# Mutations at the interface between a nanobody and a Neokomagataea PAS domain protein

The target is a PAS domain-containing protein from Neokomagataea, and the sequence shown may be just one domain of it. The binder is a nanobody (VHH), and both chains are numbered sequentially, with no antibody numbering scheme.

Target sequence: MSLPPQLLKYCESATVAISLASTEYGEPLLYVNPSFEQLTGYNGTELYGKNCRLLQKNSPNTENRKKIRDFINNDDIESIRTPLINFKKDNTPFVNLLFMSKLKNSIGKTEFLFASQFNVSHTYPNMISNYENNLENTLTNIPSIIRNNNLILSGSLSVVANAAATIAQAKIMLDQIDASYI

Starting nanobody: QVKLEESGGGLVQAGGSLRLSCAASERTVSDYAMAWFRQAPGAEREFVAVISWNGGRTYYADSVKGRFTISRDNAKVTVYLQMNNLKREDTAVYFCAVGRYPILPISPEYYQYWGQGTQVTVSS

Folding the sequences together gives this model.
Amino acid sequence: MSLPPQLLKYCESATVAISLASTEYGEPLLYVNPSFEQLTGYNGTELYGKNCRLLQKNSPNTENRKKIRDFINNDDIESIRTPLINFKKDNTPFVNLLFMSKLKNSIGKTEFLFASQFNVSHTYPNMISNYENNLENTLTNIPSIIRNNNLILSGSLSVVANAAATIAQAKIMLDQIDASYI
Amino acid sequence: QVKLEESGGGLVQAGGSLRLSCAASERTVSDYAMAWFRQAPGAEREFVAVISWNGGRTYYADSVKGRFTISRDNAKVTVYLQMNNLKREDTAVYFCAVGRYPILPISPEYYQYWGQGTQVTVSS
């Protein structure tokens, strides 16, 4: 099954970073939008066909990678939200507050992985609220766009309970990697 | 059944310019990315440039960056390649291609329709 052109056209203008991946071995990236390119510094043509974990390099994300693998392998888990240490193309580290959900066909098989990314280590609480509102809006709009392709977007966004605490924890994650990465 | 017809090729001296055009037979092509590839004799087909369905994003091979410009006119269902400061290495058959998505990777396997090609020859 191919990604619906109308979904890609919608994602192209979205203000939140979006990536779409296949469920084939290695979960290859099929699409990244301009906001994703802006966030990461990568041109999409450098990323297509590759797994998005390349942004992690050798960072210590072991527990959170396991959560993502469990999400991918278990159809009962409809969405996930987890922080990951990522690196921009210029090697600037940040904490990506990753949201993932699934695009399922009419029999409930996952056809594509949907993800949105946000730099939570270099932000403020009102910026998280703005991002979450935009992401919720995006997630609300996608179902009507993909209806004619017999795809269903699973899962929903649970907003962060305490933005300041989330930012503080992300900064702690970065401080630990700066000490060991050097 | 989509047909792609390239035009604008020919013989040009090094440092000169050419403008290639590719017209598509079906308006549905306006929903997809369009690209130019080229193939020199005895070589594999190589990526030159790609433009998204709305023209909002373009990507170029390193060998042509700064010299070539891809554009499209969706009213005419046509993609263009403006080639400036041509070099002998640019001599090839140039192919227009239509992708399966509005935004595409640079690999040929992601393209669903291909033109027959137009020859560009750059002389010294």

The site on the target includes the N-terminal residues S2 and L3 and a helix bearing P5, L8, K9 and E12. It continues across strand residues L30 to V32 and a stretch of loops and short helices bearing N33, P34, E37, N43, G44, T45 and Y48.

In the starting nanobody, D31 of CDR1 forms a salt bridge with target K9. In CDR2, W53 lies against target K9 and E12, R57 pairs with target E12 and E37, and Y59 also reaches target E37. CDR3 runs from the target's N-terminus to its T45 and Y48.

All structures and binding effects described here are computed, and none is measured. Each trial is compared with the parent sequence, meaning the best design up to that point.

## CDR3 and CDR2 at the edges of the site

Trial 1 makes the CDR3 mutation Y101N, which is expected to help. The tyrosine rests against target S2, L3 and L8, whereas the asparagine reaches only L8, and binder P105 also loses touch with target Y48. The contacts therefore do not explain the gain, though a bulky ring may be a poor fit beside the target's N-terminus. Y101N enters the parent sequence.

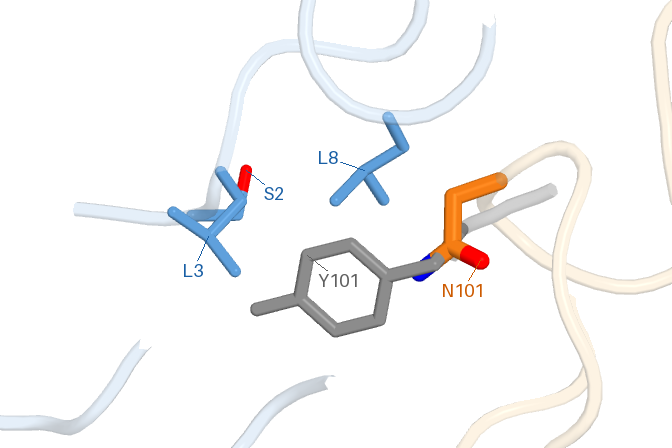
Y101N beside target S2, L3 and L8, with the old side chain in gray, the new one in orange and target residues in blue. Here and below, any dashes link polar atoms that lie close in one sampled model; the discussion ignores those that don't recur across predictions.

Trial 2 introduces Y59F in CDR2, and the predicted effect is negative. Phenylalanine keeps the ring against target N43 and T45 but lacks the hydroxyl that hydrogen-bonds to target E37. That bond is the likeliest cost, although binder I103 also loses contact with target E12. The parent keeps Y59.

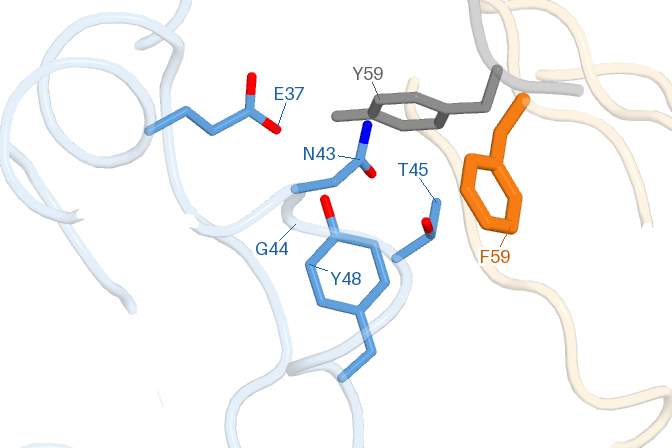
Y59F with target E37, N43, G44, T45 and Y48.

In trial 3, Y59H scores below the parent. Histidine touches and hydrogen-bonds to target T45, and binder Y110 picks up a contact with target Y48, but position 59 no longer reaches target E37 or N43. The shorter side chain seems to cover too little of this polar patch, and the mutation is dropped.

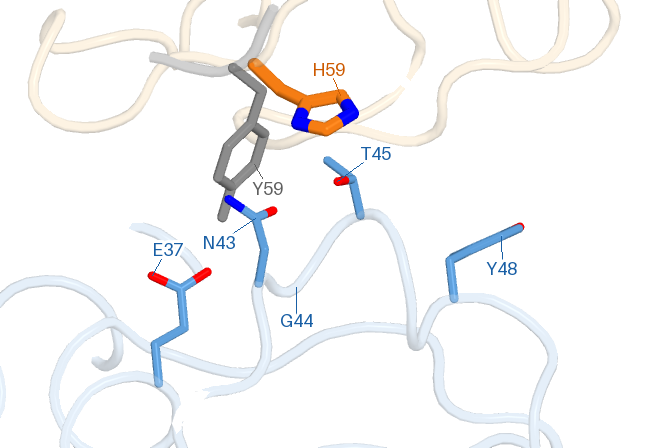
Y59H with target E37, N43, G44, T45 and Y48.

## The CDR3 loop

Trial 4 combines N101Q and I106P, and the pair is predicted to stabilize the complex substantially. Glutamine, one methylene longer than asparagine, trades the contact with target L8 for a hydrogen bond to the backbone of target L3. Proline at 106 sits against target T45 as isoleucine did, and binder P105 regains target Y48. Either the new bond or a stiffer loop could contribute, and this trial cannot separate them. Both mutations are carried forward.

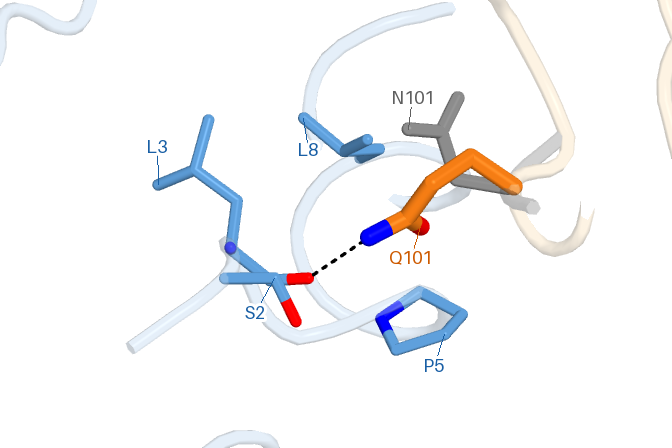
N101Q with target S2, L3, P5 and L8.

Trial 5 tests P102F, which scores far below the parent. Phenylalanine meets the same target residues as proline, P5, L8 and K9. However, binder Q101 loses its bond to target L3, and binder R57 loses some contact with target E12 and N33. A large ring in place of a compact, rigid residue probably shifts how the loop sits on the helix. P102 stays.

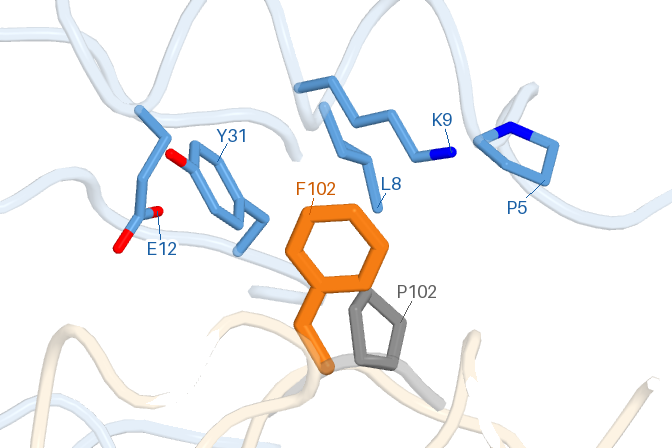
P102F with target P5, L8, K9, E12 and Y31, the old binder being superimposed on the new pose.

The mutation in trial 6, L104K, is expected to hurt. Neither leucine nor lysine holds a lasting contact with the target. Nearby, binder Q101 gains target L8 while binder I103 loses target E12. These small shifts offer no clear explanation, so any effect is presumably indirect. Lysine is not adopted.

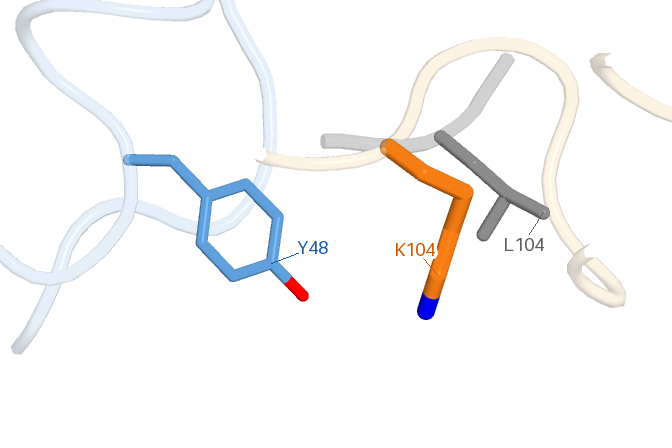
L104K near target Y48.

Trial 7 makes the mutation L104I, and the predicted effect is neutral. Isoleucine likewise stays clear of the target, while binder Q101 gains target L8 and binder R57 loses some contact with target E12. Exchanging similar aliphatic side chains away from the target surface appears to matter little. The parent sequence is unchanged.

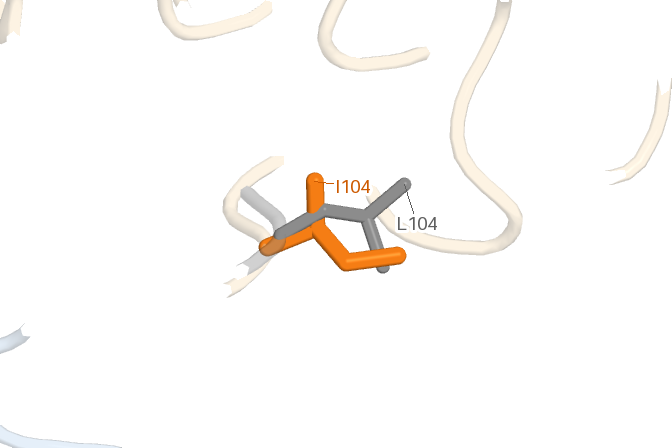
L104I, with no target residue close enough to be drawn.

## The CDR2 face

In trial 8, Y59K is predicted to destabilize the complex. Lysine could in principle pair with target E37, but in the model it touches only T45. The tyrosine's contacts with target E37 and N43 disappear, as does the contact between binder R57 and target N33. A flexible, charged chain seems unable to stand in for a ring that holds its hydroxyl in position. Y59 is retained.

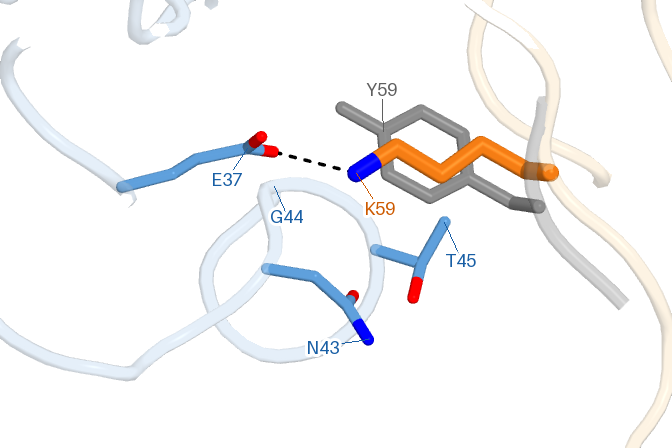
Y59K with target E37, N43, G44 and T45.

Trial 9 introduces W53E, whose predicted effect is strongly negative. Tryptophan lies across target K9 and E12, whose side chains offer nonpolar stems to its broad ring. With glutamate, the model cannot place the nanobody reliably, so no new contacts can be described. Loss of the ring and repulsion from target E12 are both plausible causes, despite the positive K9 nearby. The parent keeps W53.

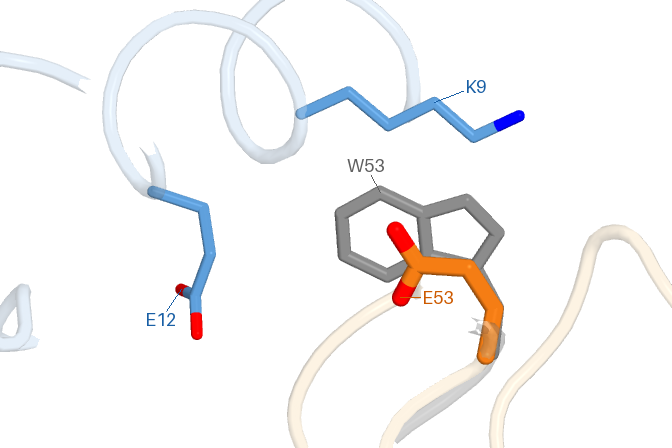
W53E with target K9 and E12.

## Around target Y48, T45 and the N-terminus

Trial 10 makes the CDR3 mutation P105Y, which scores above the parent. Tyrosine preserves the contact with target Y48 and adds a hydrogen bond to the backbone of target L30. An aromatic side chain that also reaches the strand appears to suit this spot. The gain comes even though binder Y59 loses target E37, hydrogen bond included, and binder R57 loses some contact with target E12. P105Y is carried forward.

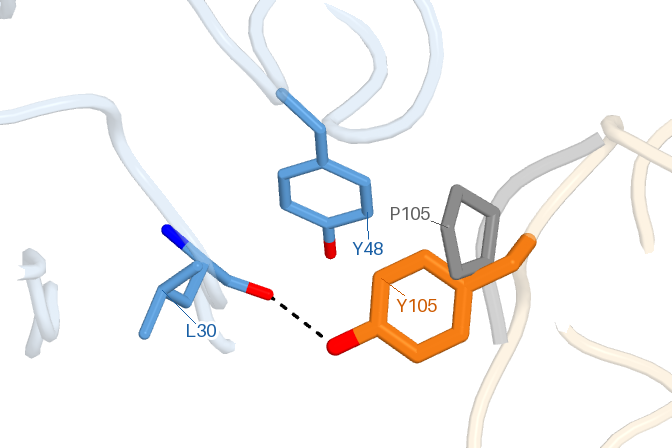
P105Y with target L30 and Y48.

In trial 11, Y105E is expected to hurt considerably. Glutamate makes no bond to target L30 and only grazes target Y48. A carboxylate cannot donate a hydrogen bond as a hydroxyl can, and it is a poor substitute for a ring beside an aromatic residue, which may account for the drop. Y105 remains.

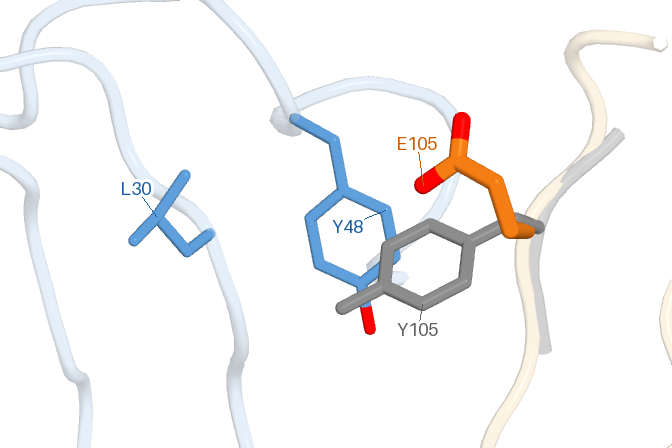
Y105E with target L30 and Y48.

Trial 12 returns to CDR2 with Y59D, which scores below the parent. Aspartate touches and hydrogen-bonds to target T45 but gives up N43. New contacts from binder L104 to target T45 and from binder Y110 to target Y48 do not compensate. In this parent Y59 has no bond to target E37, so that bond cannot be the whole reason tyrosine is preferred. The ring's coverage of N43 may count too, and a negative charge near E37 may be unfavorable. The mutation is discarded.

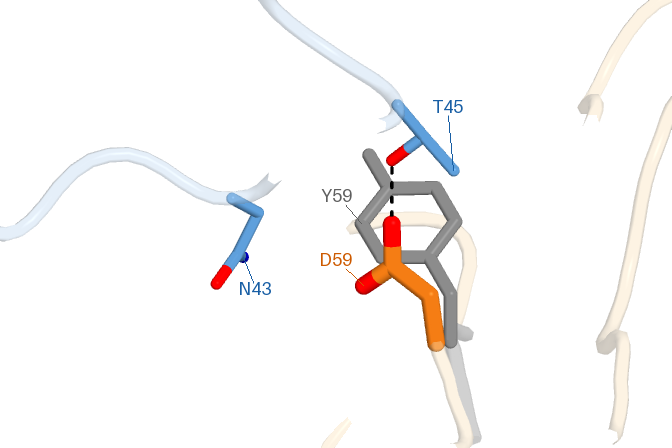
Y59D with target N43 and T45.

Trial 13 restores the starting residue with Q101Y, and this is predicted to destabilize the complex markedly. Tyrosine keeps the hydrogen bond to the backbone of target L3 and the contact with L8, and it also lies against S2 and L3. As in trial 1, wider contact goes with a poorer prediction, for no reason the contacts reveal. This single mutation does show that glutamine is favored over tyrosine with P106 held constant. Q101 stays.

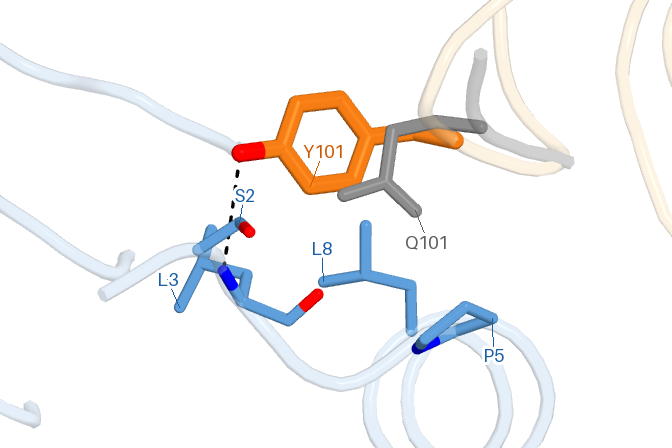
Q101Y with target S2, L3, P5 and L8.

## The middle of CDR3

For L104P, in trial 14, the predicted effect is positive. Leucine only brushes target T45 and Y48, and proline only brushes Y48. The notable change is at binder Y59, which recovers its contact and hydrogen bond with target E37 and adds a bond to the backbone of target G44. Since lysine and isoleucine bring no benefit here, proline may act by restraining the CDR3 backbone and thereby adjusting how the whole nanobody sits. L104P joins the parent sequence.

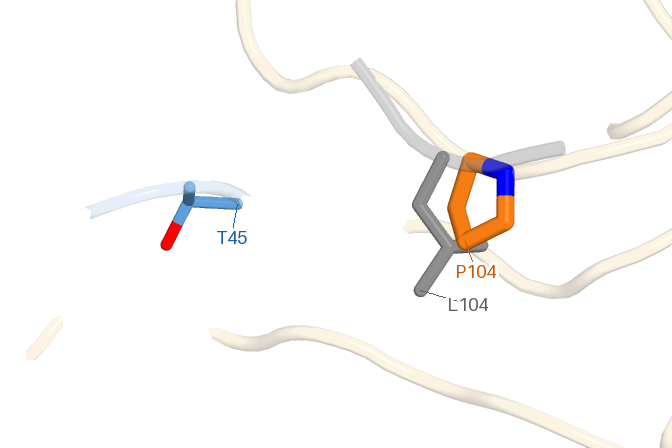
L104P near target T45.

Trial 15 tests I103H, which is expected to hurt. Isoleucine fits among target L8, E12 and Y31. Histidine keeps Y31 but leaves the helix, instead touching and hydrogen-bonding to target Y48. Binder R57 gains contact with target E12, but both R57 and Y59 lose some contact with target E37, and Y59 loses its bond to target G44. A branched hydrophobic side chain seems better suited to the space between helix and strand, and I103 is kept.

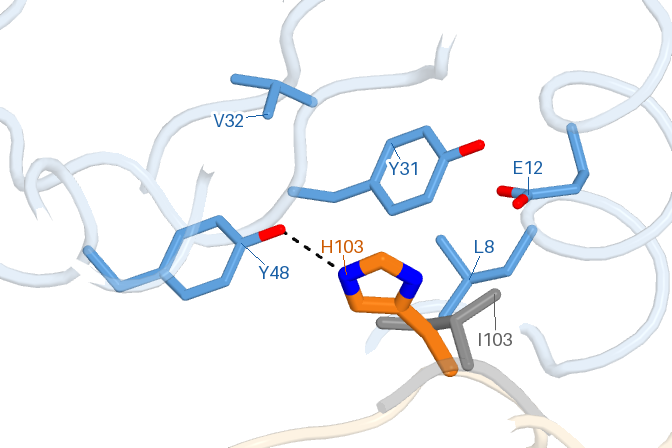
I103H with target L8, E12, Y31, V32 and Y48.

In trial 16, P102L scores far below the parent. Leucine still meets target P5 and K9 but not L8. Binder D31 loses its salt bridge with target K9, and the bonds from binder Y59 to target G44 and from binder Q101 to target L3 also disappear. Both leucine and phenylalanine at 102 break the Q101 bond, suggesting that proline's compact ring positions its neighbor in a way that hydrophobicity alone cannot. P102 is retained.

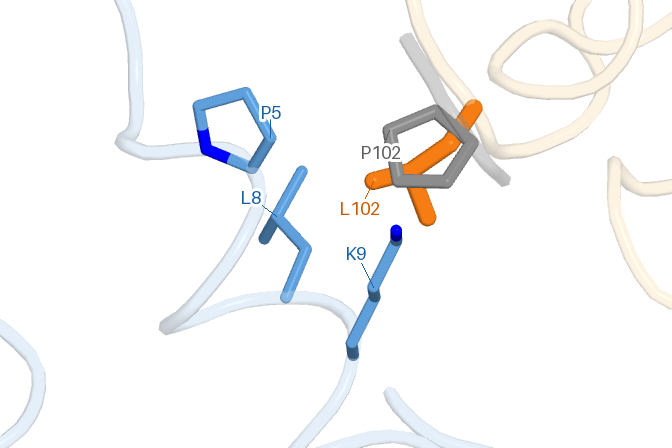
P102L with target P5, L8 and K9.

## The resulting interface

The best design overall is the one from trial 14. It differs from the start by Y101Q, L104P, P105Y and I106P, all in CDR3. It scores far above the starting nanobody, and its interface is modelled with confidence.

Final nanobody: QVKLEESGGGLVQAGGSLRLSCAASERTVSDYAMAWFRQAPGAEREFVAVISWNGGRTYYADSVKGRFTISRDNAKVTVYLQMNNLKREDTAVYFCAVGRQPIPYPSPEYYQYWGQGTQVTVSS

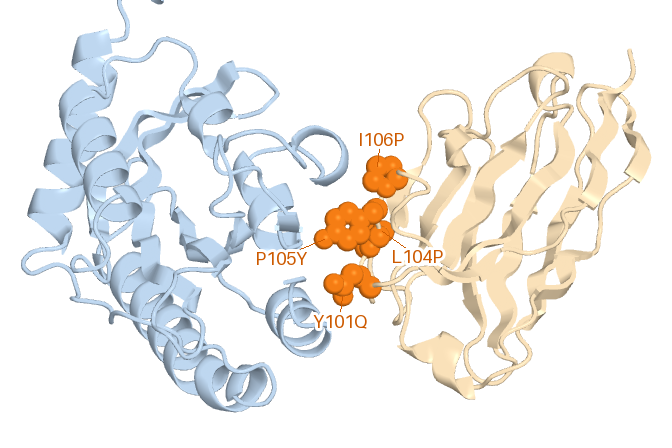
The whole final complex, with the target in pale blue, the binder in pale orange and the side chains that differ from the start as orange spheres.

## What the predictions favor

Along the target's N-terminus and adjoining helix, the predictions favor a slender amide at binder position 101, with glutamine bonding to the backbone of target L3. They favor proline at 102 against target P5, L8 and K9, and a branched hydrophobe at 103 among target L8, E12 and Y31. Tyrosine is preferred at 105, where it meets target Y48 and the L30 backbone. Proline at 104 is expected to help with almost no direct contact, whereas proline at 106, against target T45, is tested only together with N101Q.

In CDR2, the predictions favor keeping tryptophan at 53 over target K9 and E12, and tyrosine at 59, whose ring and hydroxyl together span target E37 and N43 to T45. Binder D31 and R57 supply salt bridges to target K9 and to target E12 and E37, respectively, though neither is varied here.

The predictions most strongly disfavor tyrosine at 101, larger hydrophobes at 102, and glutamate at 53 or 105. They also disfavor histidine at 103, lysine at 104, and every replacement tried for Y59. On this target, a new hydrogen bond or wider contact does not by itself improve predicted binding, so a mutation is best judged together with its effects on the rest of the interface.